# Designing a minibinder for a ribbon-helix-helix protein

The target is a ribbon-helix-helix domain-containing protein from Tardiphaga sp.

Target sequence: MSAVRKRSVTLGATKTSISLEDEFWDAFKSIARVRGLTTSQLVESIAADKQTSNLSSVVRIFILKCALSSEILSRPSSEDSQWL

Starting binder: PSKMEILKELYKKAKGLPNKFMRTAVILQTRKLLRIVKNGGKLSPAKSAEIDEHIEVTRKIINQ

Modelled complex:
């Protein structure tokens, strides 16, 4: 797992940051892309359901939950994501 | 069982996860939480809830 880096996001009118390893951040961006959202929009949707005192942790757990439901772990049978 | 005992068991089981991303992510997060539980006798309610949610999610991942 790579080093933790700060990622800037907007939560409502407030700029904040979340601290994530590159692998978590890449997964988060992939989820946002699949849902047609920016990363800030995805963070906002996650934060709306929970307190924000531990935003990085909430995001990490969210990513694991998405991986569990196959949003990231859907096995494309090959290299190309066009196949379903 | 205590949160420490549960986290230790999950850490061991996570090493057998077949997906590299999932295995690495679970191991890293579980290790971080183990350090918190081992070093601190002062778990805030928010931190305790964080650990419980991680335990729940990790158990589902392992039992997939």
């Amino acid at each position: 797992m790579s080093a933790v880096r700060k990622r800037s996001v907007t939560l409502g009118a407030t700029k904040t940051s979340i601290s994530l390893e590159d692998e978590f951040w890449d997964a988060f961006k992939s989820i946002a892309r699949v849902r047609g959202l920016t990363t800030s929009q995805l963070v906002e949707s996650i934060a709306a359901d929970k307190q924000t005192s531990n935003l990085s942790s909430v995001v990490r757990i969210f990513i694991l939950k998405c991986a569990l439901s196959s949003e990231i772990l859907s096995r494309p049978s090959s290299e190309d994501s066009q196949w379903l | 069982p205590s949160k420490m005992e549960i986290l230790k068991e999950l850490y061991k089981k996570a090493k057998g996860l077949p997906n590299k991303f999932m295995r690495t992510a679970v191991i890293l997060q579980t290790r971080k939480l183990l350090r918190i539980v081992k070093n601190g006798g002062k778990l805030s309610p928010a931190k305790s809830a964080e650990i419980d949610e991680h335990i729940e999610v990790t158990r589902k991942i392992i039992n997939q």

All structures and binding effects described here are predicted by computation rather than measured in a laboratory.

## 1. What do Val57Ala and Gln64Lys do to the starting binder?

Together they are predicted to weaken binding greatly. Val57, in the binder's third helix, rests against target Leu64 and Lys65, while the binder's terminal Gln64 touches target Leu68. The variant has no reliable bound structure. Shrinking valine may cost hydrophobic contact, but the two effects cannot be separated. The starting design remains the running best.

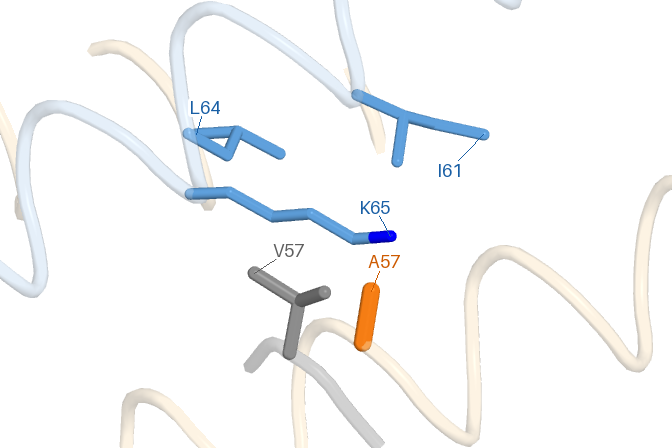
Val57Ala, with the old side chain gray, the new one orange, and target Ile61, Leu64 and Lys65 blue. Only one of the repeated predictions is pictured each time, with dashes for its possible hydrogen bonds; the description keeps to bonds found in a majority of the models.

## 2. How do Phe21Leu and Glu53Leu fare?

The pair is predicted to be strongly deleterious and is dropped. Phe21, in the binder's second helix, contacts target Glu23, Ala27 and Ile63. Binder Glu53 touches target Ile61 and forms salt bridges with Lys50 and Lys65. Leucine cannot make those bridges, a possible cause, though the variant's placement is uncertain.

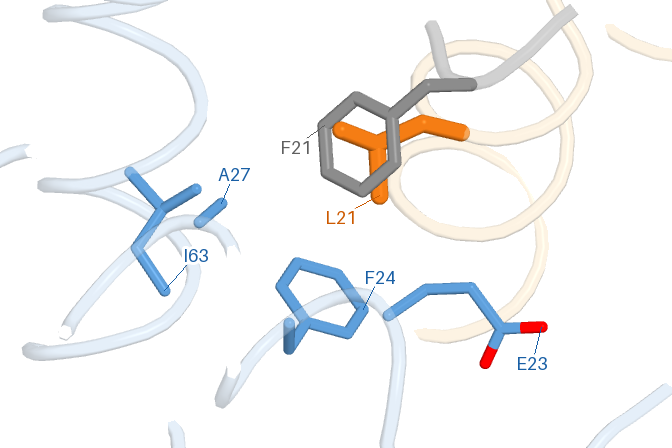
Phe21Leu beside target Glu23, Phe24, Ala27 and Ile63.

## 3. What happens with Phe21Tyr and Met22Phe?

Binding is predicted to weaken, so neither change is kept. Tyrosine adds a hydroxyl to the ring lying near target Ala27 and Ile63, and phenylalanine replaces a flexible methionine that touches target Ala67. Either might fit awkwardly, but no dependable model of the complex shows how.

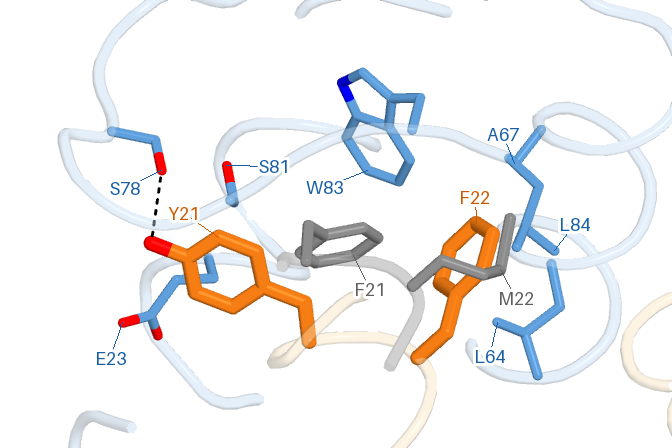
Phe21Tyr and Met22Phe with target residues including Glu23, Leu64 and Ala67.

## 4. What about Gln29Ala with Glu53Gln?

These changes are predicted to be deleterious, and the running best stands. Binder Gln29 only grazes target Ser57 and Arg60, whereas binder Glu53 pairs with target Lys50 and Lys65. Glutamine keeps glutamate's shape without its charge, which may matter, but the new contacts are unresolved and the alanine could also contribute.

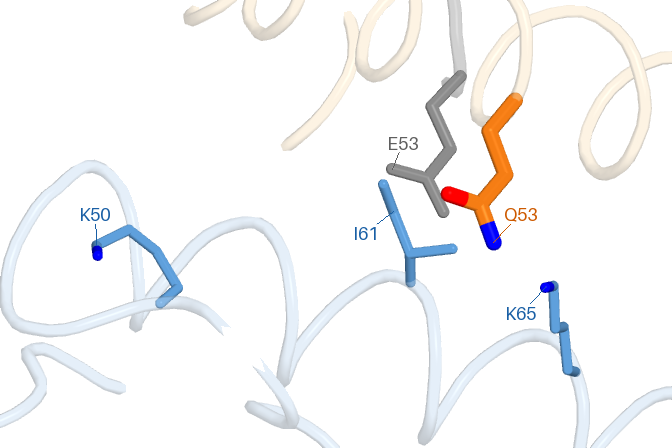
Glu53Gln near target Lys50, Ile61 and Lys65.

## 5. How does the binder respond to Phe21Ile and Glu50Asp?

This round is predicted to weaken binding and is set aside. Isoleucine removes the ring beside target Ala27 and Ile63. Aspartate shortens a third-helix side chain that hydrogen-bonds to target Ser57 and might no longer reach it. With the variant's position unclear, neither change can be singled out.

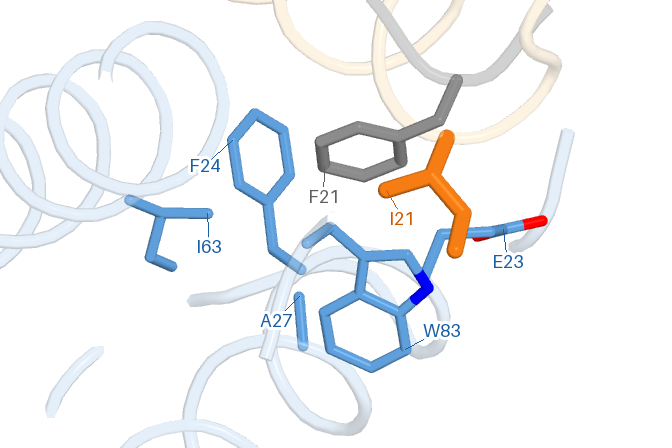
Phe21Ile with target Glu23, Phe24, Ala27, Ile63 and Trp83.

## 6. What follows from Glu50Ala and Val57Arg?

The predicted effect is strongly deleterious, and both are discarded. Alanine cannot hydrogen-bond to target Ser57, and arginine brings a long, positive side chain to where valine meets target Leu64 and Lys65. Crowding and charge repulsion are plausible, although no trustworthy bound arrangement emerges.

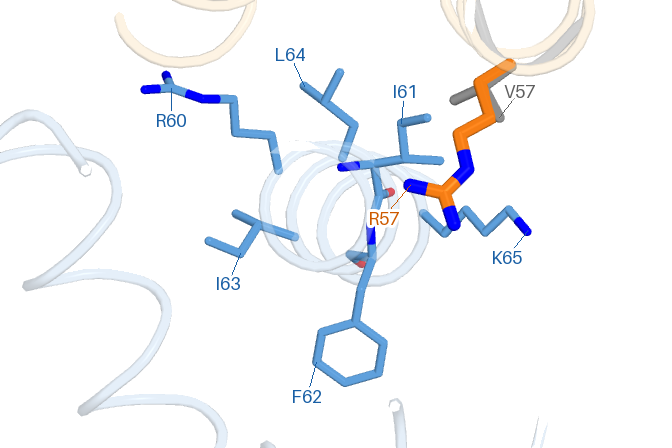
Val57Arg, laid onto the earlier design's pose, with target residues Arg60 through Lys65.

## 7. What does Phe21Glu do alone?

In the starting design it is predicted to weaken binding greatly, so it is not kept. The ring's contacts with target Glu23, Ala27 and Ile63 probably help anchor this version of the binder, since with a charged glutamate in its place the complex cannot be modelled reliably.

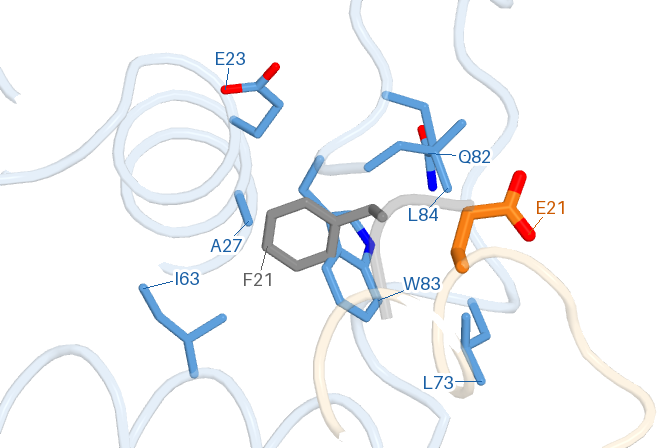
Phe21Glu with target residues including Glu23, Ala27 and Ile63.

## 8. What is the effect of Ala25Tyr?

It is predicted to be strongly deleterious, leaving the running best unchanged. Binder Ala25, in the second helix, sits against target Phe24. Tyrosine's large, rigid ring and polar tip may not suit that space, though the variant gives no clear structure to check.

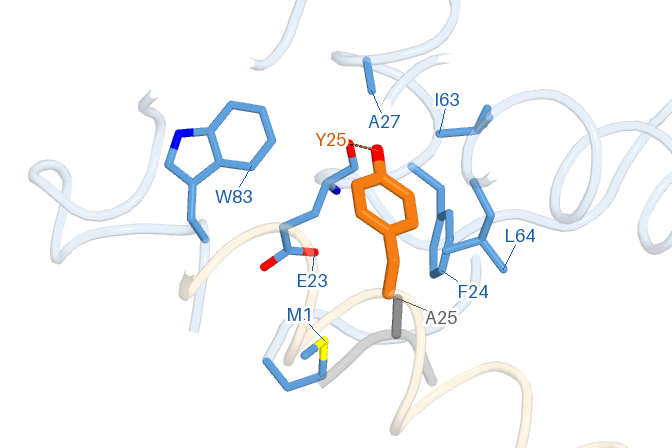
Ala25Tyr among target residues including Glu23, Phe24, Ile63 and Leu64.

## 9. What is the effect of Ala25Leu?

It is predicted to strengthen binding and becomes the running best. Where alanine touches only target Phe24, leucine also reaches Glu23 and Leu64, suggesting that a flexible hydrophobic side chain fills spare room. Binder Thr24 and Leu28 gain contact with target Glu23, and Leu28 also meets target Phe24. Meanwhile binder Phe21 leaves target Ile63, and binder Glu53 loses its bridge to target Lys50.

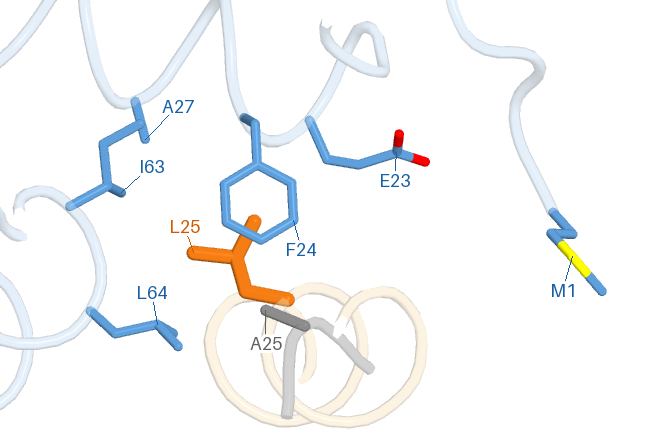
Ala25Leu among target residues including Glu23, Phe24, Ile63 and Leu64.

## 10. How does His54Phe fare?

The change is predicted to be neutral and is not carried forward. Binder His54, in the third helix, only brushes target Ile61 and Leu64. Phenylalanine settles against that leucine, a reasonable hydrophobic match, but the added contact brings no clear advantage.

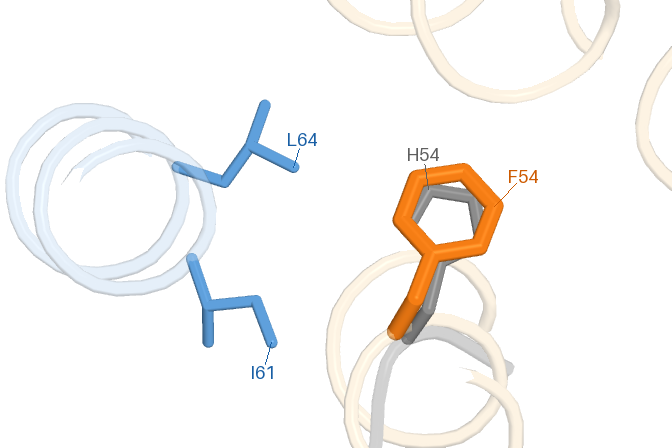
His54Phe beside target Ile61 and Leu64.

## 11. What does Phe21Glu do with binder Leu25 in place?

Now it is predicted to be beneficial, and it joins the running best. Phenylalanine here touches target Ala27 and Ile72, while glutamate instead forms a salt bridge with target Arg75. Binder Leu28 trades target Met1 for Ser2, and binder Val57 picks up target Ile61.

Only Ala25Leu distinguishes this round from round 7. Leucine may have taken over the hydrophobic anchoring, freeing position 21 for a polar partner.

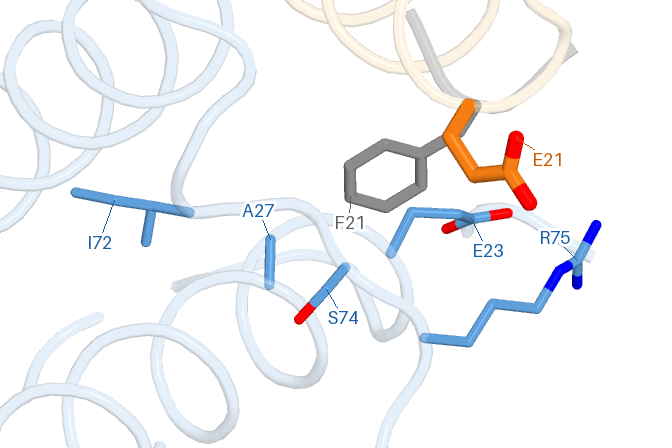
Phe21Glu with target Glu23, Ala27, Ile72, Ser74 and Arg75.

## 12. What happens with Leu28Ile?

Predicted binding stays about the same, so leucine remains. From the binder's second helix, both side chains reach target Glu21, Glu23 and Phe24. Isoleucine gives up only target Ser2, which suggests that this contact matters little.

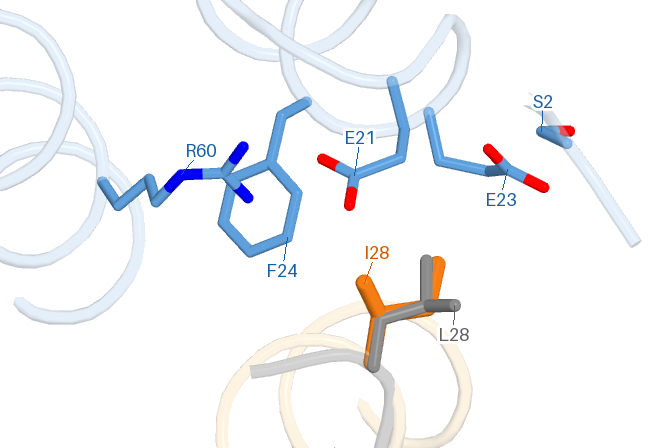
Leu28Ile near target Ser2, Glu21, Glu23, Phe24 and Arg60.

## 13. How does the binder respond to Leu25His?

Binding is predicted to weaken greatly, and leucine is retained. It lies against target Glu23 and Phe24, whereas the histidine variant cannot be placed with confidence. Taken with the alanine and tyrosine results, this suggests a site that prefers a sizeable aliphatic group to a ring bearing polar atoms.

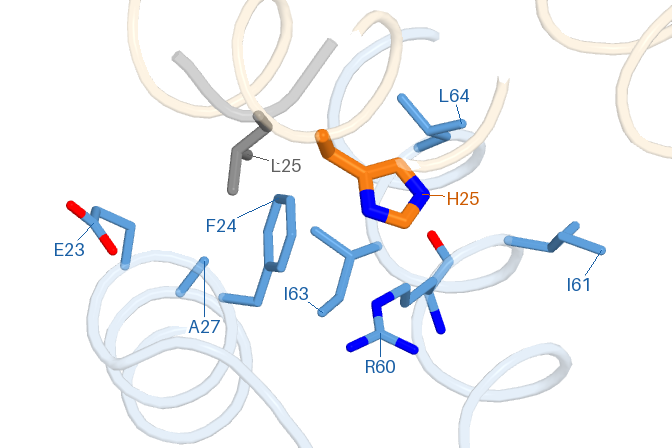
Leu25His with target residues including Glu23, Phe24 and Leu64.

## 14. What does Glu50Gln do?

Its predicted effect is neutral, and the running best keeps glutamate. Both side chains touch target Ser57 and hydrogen-bond to it. Serine's hydroxyl can partner an amide or a carboxylate, so the charge appears dispensable here.

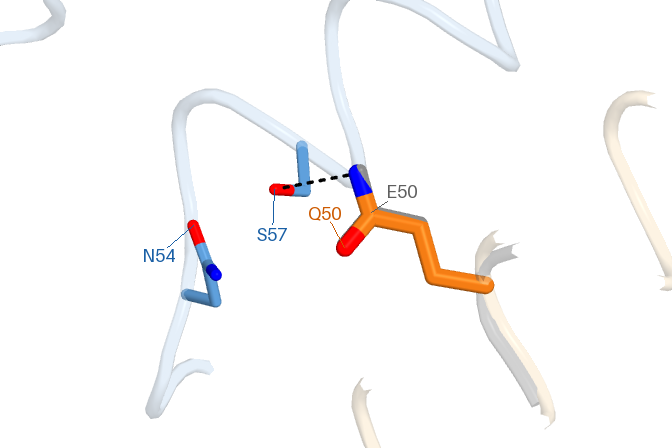
Glu50Gln beside target Asn54 and Ser57.

## 15. What comes of Met22Lys with Gln29Glu?

The pair is predicted to strengthen binding, and both enter the running best. At binder position 22, methionine's contact with target Ala67 gives way to a hydrogen bond from lysine to target Ser70. At position 29, glutamine merely rests against target Arg60, while negatively charged glutamate forms a salt bridge with it and touches target Leu64.

Binder His54 also gains a hydrogen bond to target Ser57 and contact with target Ile61. Binder Ile61 meets target Leu64, and binder Glu53 loses packing against target Lys65. The new polar pairings may explain the gain, but neither change can take sole credit.

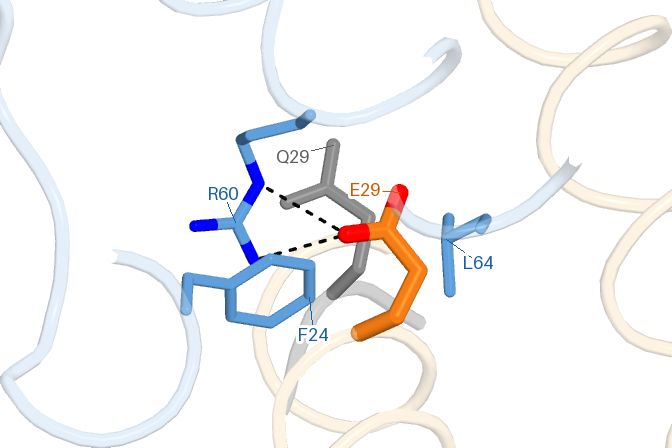
Gln29Glu with target Phe24, Arg60 and Leu64.

## 16. What comes of Asn19Ser with His54Phe?

Together they are predicted to be strongly deleterious, and neither is kept. Asn19, in a binder loop, hydrogen-bonds to target Ser74, while the shorter serine finds no lasting partner. Phenylalanine touches target Leu64 but gives up histidine's hydrogen bond to target Ser57 and contact with target Ile61. Among other shifts, binder Lys22 loses its bond to target Ser70.

The lost hydrogen bonds are a likely cause. His54Phe is predicted to be neutral in round 10, but histidine lacks its Ser57 bond there, so Asn19Ser cannot be blamed alone.

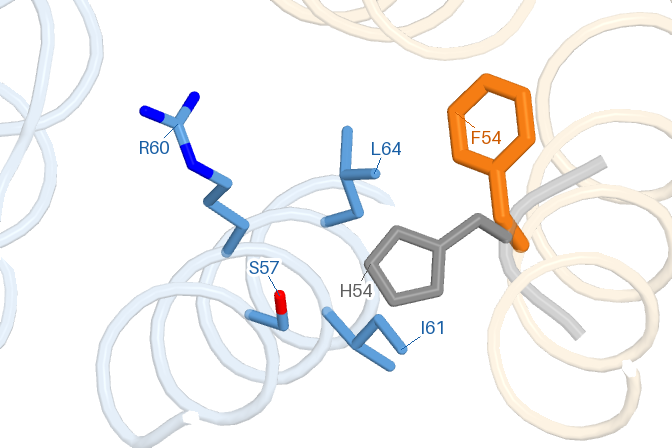
His54Phe with target Ser57, Arg60, Ile61 and Leu64.

## What does this target want from a binder?

The best design overall comes from round 15. It carries Phe21Glu, Met22Lys, Ala25Leu and Gln29Glu and is predicted to bind far better than the start.

Final binder: PSKMEILKELYKKAKGLPNKEKRTLVILETRKLLRIVKNGGKLSPAKSAEIDEHIEVTRKIINQ

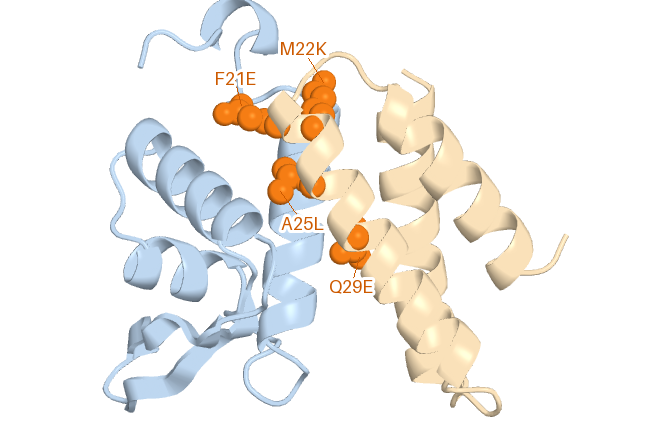
The whole final complex, with the target pale blue, the binder pale orange and the side chains that differ from the start as orange spheres.

The predictions favor a hydrophobic core built from two binder helices. In the second helix, Leu25 and either leucine or isoleucine at position 28 cover target Glu23 and Phe24. In the third, Val57 and Ile61 lie along the patch formed by target Ile61, Leu64 and Leu68.

Around that core they favor polar partners, though most of the evidence comes from paired changes. Binder Glu29 and Glu53 bridge to target Arg60 and Lys65. Binder Asn19 and Lys22 hydrogen-bond to target Ser74 and Ser70, while binder His54 and glutamate or glutamine at position 50 serve target Ser57. Glutamate at binder position 21 is favored only once Leu25 is present. In the final model it rests against target Ser74, so its Arg75 bridge is not a constant feature.

The predictions argue against tyrosine or histidine at binder position 25 and against replacing Phe21 while position 25 is still alanine. Less directly, they discourage alanine or arginine at position 57, removing the charge at position 53, and giving up hydrogen bonds to the target's serines.